# Editing an antibody against Salinibacter precorrin-4 methylase

The starting design is an antibody Fv modeled against precorrin-4 methylase from Salinibacter, possibly a single domain of it. All structures and binding effects here are computed, and none has been tested experimentally.

Target: MGLIAGAKAPAQAQDASASFANIIVDREGPVFTICPIYALPDTAVASATELRYELTIEQVGISTARSRQSGSFVPEPGRTDTLSTVRIGGPADRLHIHLLVRRGDQIVEEVEEIVQDEDLSMPE

Starting design: VH: QVQLQQPGTDLVKPGASVKLSCKASGYTFMSVRMHWVKQRPGQGLEWIGNIFTFLESTNQNEKFKNKATLTVDKSSSTAYMHLSSLTSEDSAVYYCAIQHYYLRYWGQGTTLTVSS VL: DIVMTQSQKFMSTSVGDRVSVTCKASQNVGKYLAWYQQKPGQSPKALIYSASKRYSGVPDRFTGSGSGTDFTLTISDVQSEDLTEYFCEQYYSTTYTFGGGTKLEIK

Structure prediction before any mutation:
Amino acid sequence: MGLIAGAKAPAQAQDASASFANIIVDREGPVFTICPIYALPDTAVASATELRYELTIEQVGISTARSRQSGSFVPEPGRTDTLSTVRIGGPADRLHIHLLVRRGDQIVEEVEEIVQDEDLSMPE
Amino acid sequence: QVQLQQPGTDLVKPGASVKLSCKASGYTFMSVRMHWVKQRPGQGLEWIGNIFTFLESTNQNEKFKNKATLTVDKSSSTAYMHLSSLTSEDSAVYYCAIQHYYLRYWGQGTTLTVSS
Amino acid sequence: DIVMTQSQKFMSTSVGDRVSVTCKASQNVGKYLAWYQQKPGQSPKALIYSASKRYSGVPDRFTGSGSGTDFTLTISDVQSEDLTEYFCEQYYSTTYTFGGGTKLEIK
Repeated sequence: MGLIAGAKAPAQAQDASASFANIIVDREGPVFTICPIYALPDTAVASATELRYELTIEQVGISTARSRQSGSFVPEPGRTDTLSTVRIGGPADRLHIHLLVRRGDQIVEEVEEIVQDEDLSMPE
Repeated sequence: QVQLQQPGTDLVKPGASVKLSCKASGYTFMSVRMHWVKQRPGQGLEWIGNIFTFLESTNQNEKFKNKATLTVDKSSSTAYMHLSSLTSEDSAVYYCAIQHYYLRYWGQGTTLTVSS
Repeated sequence: DIVMTQSQKFMSTSVGDRVSVTCKASQNVGKYLAWYQQKPGQSPKALIYSASKRYSGVPDRFTGSGSGTDFTLTISDVQSEDLTEYFCEQYYSTTYTFGGGTKLEIK
């Protein structure tokens, strides 16, 4: 299941203090919807600290396409922030998705997801 | 292990409404697309619609746009289908099925009987 | 909507035979085609995705083929438990559609 393909059960059984960033991927036929998220637990201390993200998507098929997006957000305890919603169309053999979250110049979260046809097959 | 729990039967009167449930376990509910499928006795499968659990965005068969409303409750990992203005033609088995990428896992179905 | 046609509603076969169930799409769906098996009183069971890839646990005697508009599920060395109903489904469009089904019966 997606648990095996990259960060699926990705947030499951992980140390909550280790990673609040994740990449949600949906596929309908030839279209991917990619949602980088940041989920601060409700037990976290609110700090009003602005964070920045950079999302890079490399779509590999007959040719290679790259896109980059970035933005700022202020995380809040108990809330899941959807940082972006990106739709990538057309047939693809592989997606490389990279999400970087920074506080100032410091990288605080880095998530990479690689989605391939083989990784989209049945679990185990 | 993905499991989808659906009530086995429901009996309702014509004109009433019903809310069918589908509870997911053994899988991260946040990143799946939940499908609903109708099957009348002795007939084939008819796709009703789906909902992407994270964004709660839907695709729906036009035939069912005024009949079925799809929702999710992320906190309980449960998808719902509300059927309105029930008639005998709504008597069927209703399946839910999880989609993650190409993966499909089906529930056991709820047999809905609409009878006066 | 993309119409999926399974032209044979019933097919007769014998244990040990090779049988092919066909499915035709009203427009090009690429390889976004699945096959399901459904036994009486049970929910559908996924057999094939991407036109030709078997789900885990599906026996090798089930082979999917085709792309575009014409698809075939071939069952080699038919077993008694295979004498049931088969559906195709396209998932290219955001409006998903199933074929009408093909029931395999003992000859």

Numbering runs sequentially along each chain. Binder residues are marked VH or VL, and unmarked residues belong to the target.

CDR-H2 lies across the target's strands, with VH F52 and VH F54 meeting at I24. VH R33 forms salt bridges with D26 and E28, CDR-H3 reaches R27, L120 and M122, and VL tyrosines cover the G29–P30 loop. Each new design is made from, and compared with, the best design so far.

## VH Y101→E + VL Y96→D

VH Y101 rests on V25, V115 and L120, while VL Y96 grazes E28. What happens if both become acidic?

Predicted affinity is essentially unchanged, and the starting design stays. The pose shifts, VH E101 sits near the like-charged D117, and VL D96 has no lasting contact. Neither acid finds a partner, though the contacts do not explain why losing the packing costs so little.

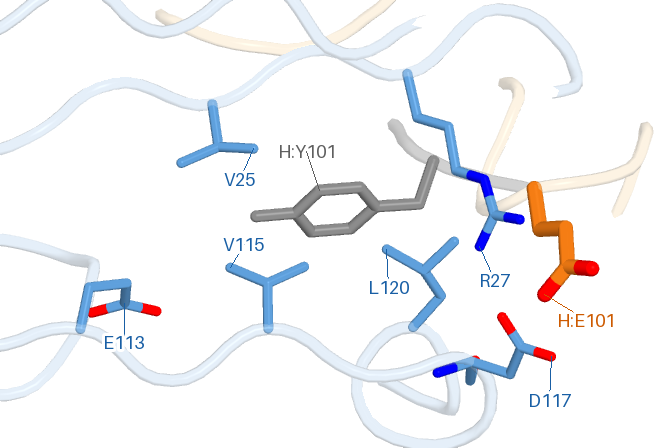
VH Y101→E near V25, V115, D117 and L120, with the old side chain gray, the new one orange and target residues blue. Dashes in these pictures mark polar contacts in a single prediction; some don't hold up in repeat predictions, and the text doesn't count them.

## VH Y27→F + VH F54→L

VH Y27 has no steady contact, and VH F54 spans I24, C35, I37, T80 and T82. How do phenylalanine and leucine fare in their respective places?

The pair is expected to enhance affinity greatly and becomes the best design so far. In a shifted pose, VH F27 touches P10, VH L54 keeps I24, C35 and I37, and VH M30 picks up T80. Leucine may fit this hydrophobic patch more comfortably, but neither edit can be credited alone.

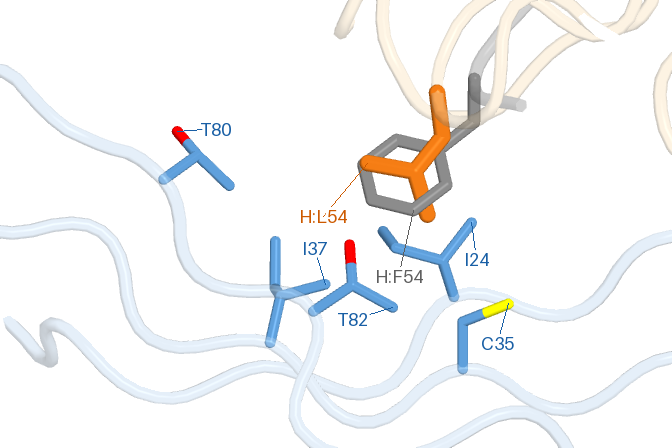
VH F54→L beside I24, C35, I37, T80 and T82.

## VH F27→I + VL Y96→L

VH F27 now lies against P10, and VL Y96 only brushes E28. What if both rings give way to aliphatic side chains?

The calculation favors this design, and both edits are carried forward. The pose moves again, and neither new residue touches the target steadily, so their contacts do not account for the gain.

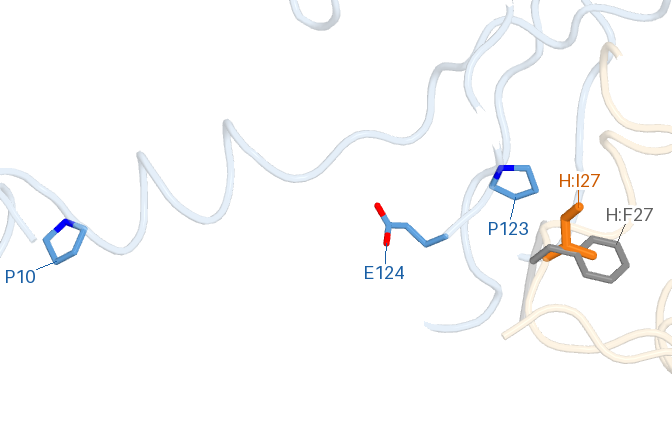
VH F27→I with P10, P123 and E124.

## VH F52→L + VH L54→K + VH Y102→H

VH F52 contacts I24 and D26, VH L54 covers I24, C35 and I37, and VH Y102 touches L120. What comes of replacing all three?

Affinity is expected to fall sharply, and the edits are dropped. No reliable binding arrangement emerges. Putting lysine on a hydrophobic patch while removing the neighboring ring could be costly, although the histidine may contribute too.

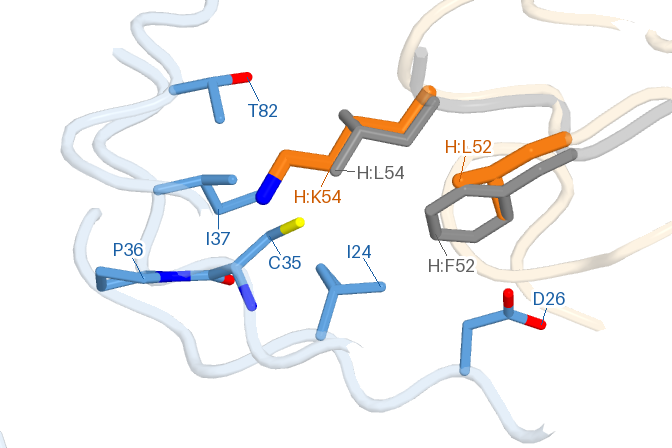
VH L54→K and VH F52→L, laid onto the earlier pose, near I24, D26, C35 and I37.

## VH F52→K + VH Y101→M

VH F52 sits on I24 and D26, while VH Y101 meets V25 and L120 and hydrogen-bonds to E113. How do lysine and methionine compare?

They are strongly disfavored by the calculation and are not kept. The model cannot place this binder with confidence. Lysine might in principle pair with D26, but it is probably a poor substitute for a ring against I24.

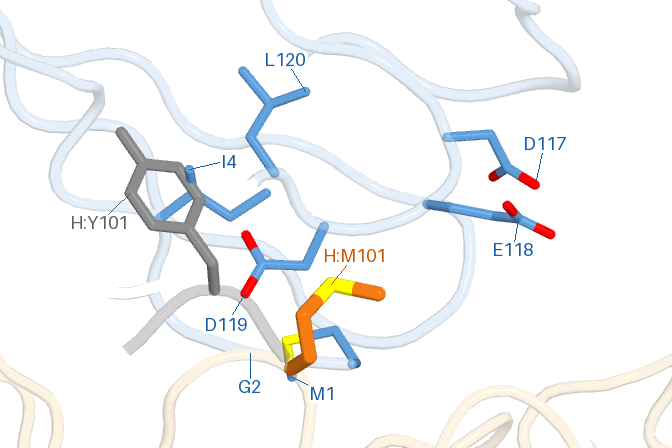
VH Y101→M with D117, E118, D119 and L120.

## VH L55→G + VH Y102→F + VL Y92→F

VH L55 touches C35, VH Y102 touches L120, and VL Y92 lies on P30. What follows when the leucine loses its side chain and both tyrosines lose their hydroxyls?

A large reduction in affinity is expected, so the design is set aside. VL F92 still meets P30, but both edited VH positions disengage. As the pose shifts, VH F52 leaves I24 and VH Q99 loses its hydrogen bond to the R27 backbone. Glycine may loosen CDR-H2, with effects that outweigh a few new contacts elsewhere.

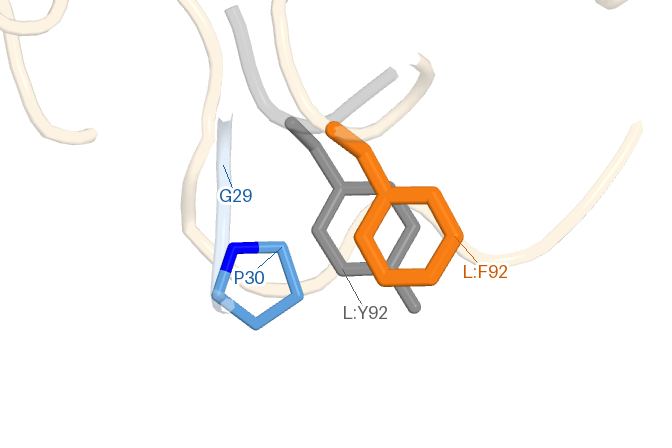
VL Y92→F beside G29 and P30.

## VH F52→V + VL Y92→I

These rings rest on I24 and D26, and on P30, respectively. What is the effect of branched aliphatic replacements?

The calculation disfavors them heavily, and both rings stay. The binder has no dependable pose. Valine is hydrophobic but may be too short to fill the place of VH F52, and isoleucine offers no flat face to P30.

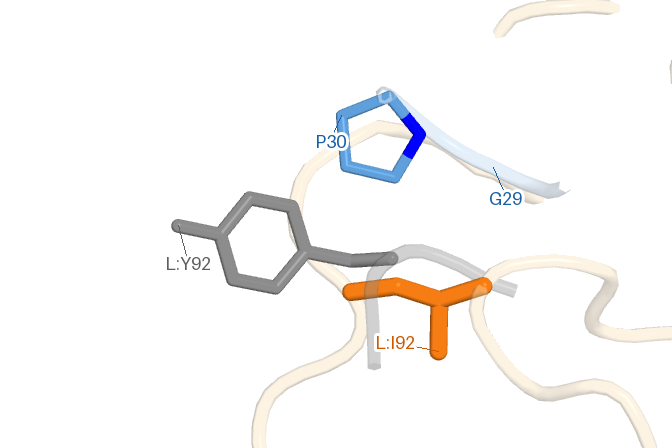
VL Y92→I beside G29 and P30.

## VH Y101→L + VL K53→R + VL Y91→D

VH Y101 contacts V25, L120 and E113, VL K53 forms a salt bridge with E118, and VL Y91 shares a backbone hydrogen bond with G29. Where does changing these together lead?

This combination is expected to enhance affinity and becomes the best design so far. VH L101 nestles against V25, D26, R27 and F32, and its backbone hydrogen-bonds to R27. VL D91 keeps the G29 bond and adds a salt bridge to R27, while VL R53 preserves the bridge to E118. VH Y102 also gains D117 and E118. Closer packing and charge pairing around R27 plausibly share the credit.

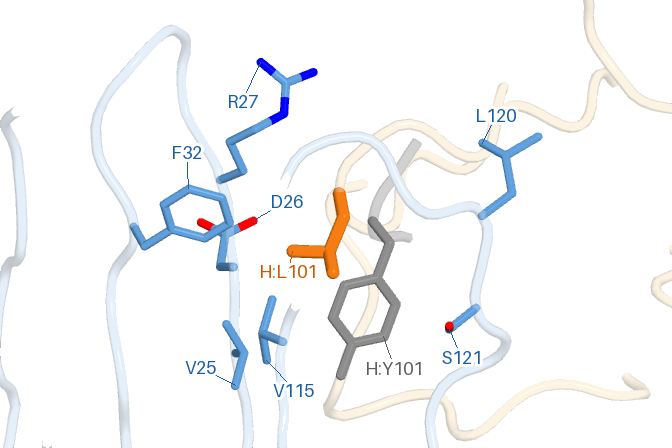
VH Y101→L among V25, D26, R27, F32 and L120.

## VH I27→R + VH F52→Y + VL D91→E

VH I27 now packs against M122 and P123, VH F52 against I24 and D26, and VL D91 pairs with R27. What do an arginine, an added hydroxyl and a longer acid do?

Predicted affinity drops steeply, and none is retained. VL E91 keeps the same partners and VH R27 forms a salt bridge with E124, but VH Y52 loses I24, VH L54 loses I37 and VH M30 loses T80. The new charge pair apparently cannot repay the lost hydrophobic packing.

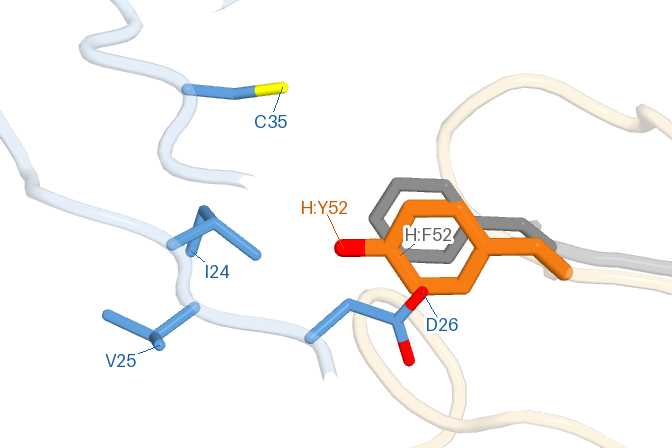
VH F52→Y near I24, V25, D26 and C35.

## VH L54→P + VH Y102→H

VH L54 covers I24, C35 and I37, while VH Y102 lies against R27 and E118 and hydrogen-bonds to D117. How does the interface respond to proline and histidine?

The pair is expected to reduce affinity and is left behind. VH P54 only skims I24 and T82, VH H102 moves to D119, and the shifted binder loses contacts with M122 and P123. Both replacements may lack the reach of the originals.

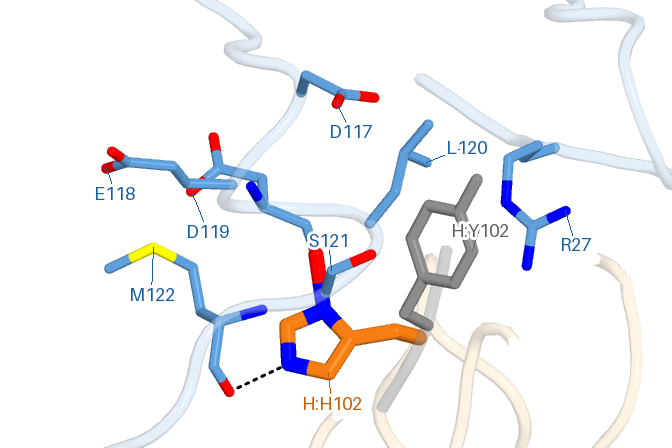
VH Y102→H with R27, D117, E118 and D119.

## VH L55→S + VL S50→D + VL Y55→R

VH L55 lightly touches C35, T82 and T85, VL S50 hydrogen-bonds to E118, and VL Y55 rests on L120. What if these positions become more polar?

The design is strongly disfavored by the calculation and goes no further. VL D50 pairs with R27 but also approaches the negative D117. VL R55 gives up L120, VH S55 makes no steady contact, and the pose shifts. Repulsion and lost packing are both plausible causes.

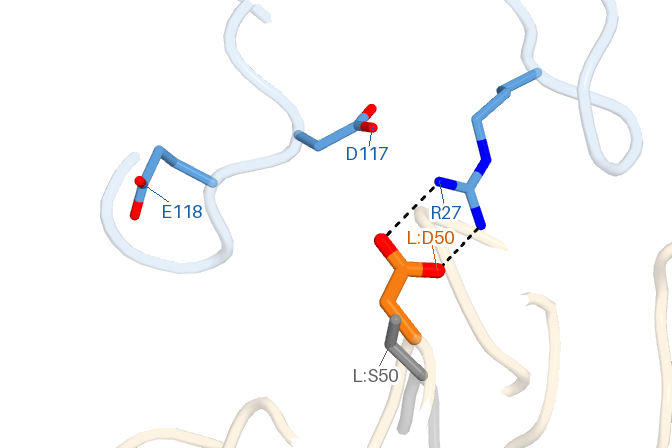
VL S50→D near R27, D117 and E118.

## VL R53→S + VL T94→F

VL R53 forms a salt bridge with E118, and VL T94 touches E28. What results from shrinking one and enlarging the other?

The calculation has no real preference, so the best design so far stands. VL S53 lets go of E118, while VL F94 reaches V31 as well as E28. The added packing may offset the missing bridge, or both may matter little.

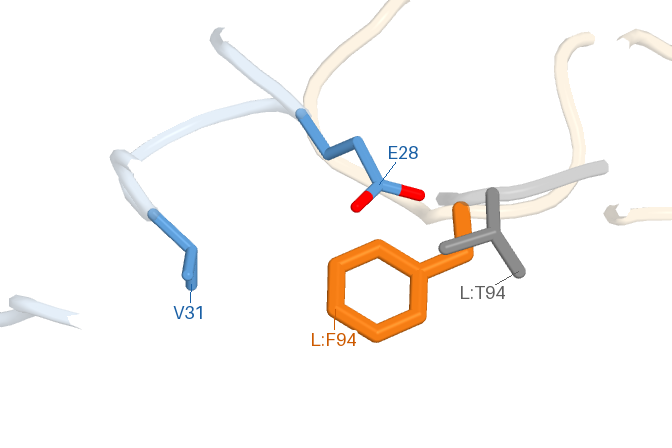
VL T94→F beside E28 and V31.

## VH S31→D + VL Y49→R

VH S31 contacts I24 and P123, while framework residue VL Y49 packs against E118 and L120 and hydrogen-bonds to the E118 backbone. How do charges fare here?

Affinity is expected to stay about level, and the edits are not adopted. VH D31 only grazes I24 and V25. VL R49 gains a salt bridge and hydrogen bond with D117, but VL K31 loses its own bridge there, suggesting an exchange with little net gain.

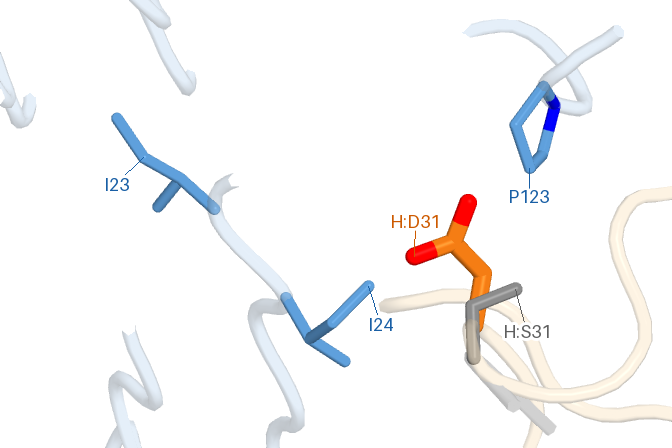
VH S31→D near I23, I24 and P123.

## VH L55→I + VL S56→D

VH L55 skims C35, T82 and T85, and VL S56 brushes L120. What do isoleucine and aspartate bring?

Expected affinity hardly moves, and neither is carried forward. VH I55 makes the same light contacts, and VL D56 has no steady partner. Unlike glycine or serine, isoleucine preserves the bulk at VH 55, which may be why it is tolerated.

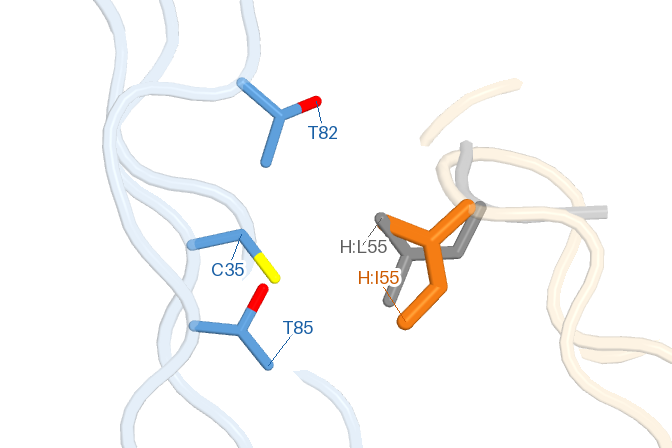
VH L55→I beside C35, T82 and T85.

## VH Y102→S + VL Y32→A + VL Y55→P

VH Y102 engages R27, D117 and E118, VL Y32 covers G29 and P30, and VL Y55 meets L120. What happens with small residues in place of these tyrosines?

The edits are expected to reduce affinity severely and are discarded. VH S102 and VL A32 lose steady contact, VL P55 just reaches M122, and the pose shifts. Removing the rings together probably strips away too much contact surface.

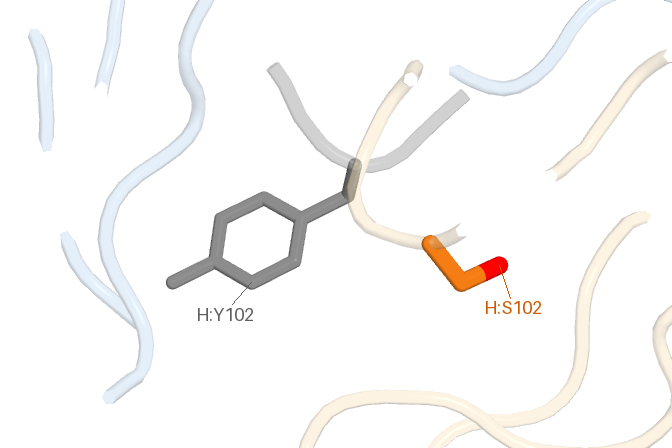
VH Y102→S, with the old binder laid onto the new pose and no target residue near enough to draw.

## What this target wants from a binder

The best design overall carries VH Y27→I + VH F54→L + VH Y101→L + VL K53→R + VL Y91→D + VL Y96→L. It has a confidently modeled interface and is strongly favored over the start.

Final design: VH: QVQLQQPGTDLVKPGASVKLSCKASGITFMSVRMHWVKQRPGQGLEWIGNIFTLLESTNQNEKFKNKATLTVDKSSSTAYMHLSSLTSEDSAVYYCAIQHLYLRYWGQGTTLTVSS VL: DIVMTQSQKFMSTSVGDRVSVTCKASQNVGKYLAWYQQKPGQSPKALIYSASRRYSGVPDRFTGSGSGTDFTLTISDVQSEDLTEYFCEQDYSTTLTFGGGTKLEIK

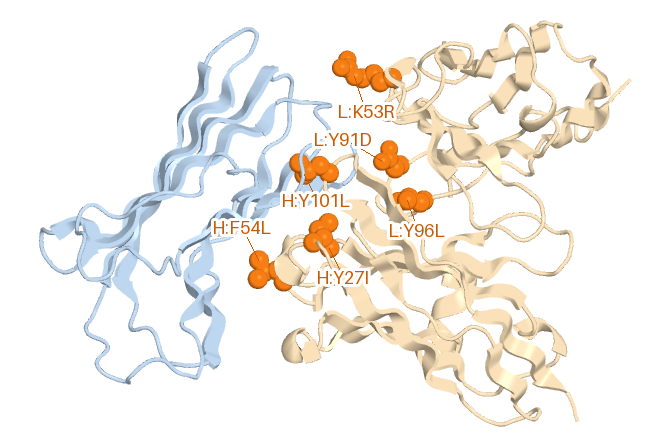
The whole final complex, with the target pale blue, the binder pale orange and side chains that differ from the start as orange spheres.

Because edits come in groups, single-position preferences are inferences. The predictions favor hydrophobic cover for I24, C35 and I37, supplied by phenylalanine at VH 52 and leucine at VH 54, with leucine or isoleucine alongside at VH 55. Every design replacing VH F52 is strongly disfavored, even with tyrosine.

Around R27, they favor leucine at VH 101, tyrosine at VH 102 and aspartate at VL 91, while VH R33 pairs with D26 and E28. The acidic D117–E118 stretch suits basic residues and hydrogen-bond donors, although the VL R53 bridge appears exchangeable. Nonpolar surfaces complete the interface: VL Y32 and VL Y92 on P30, VL Y55 on L120, and VH I27 on M122 and P123.

The predictions argue against putting charge or proline on the hydrophobic patch, shrinking the contacting rings at VH 52, VH 102, VL 32, VL 55 and VL 92, or gaining a salt bridge at the expense of packing across the target's strands.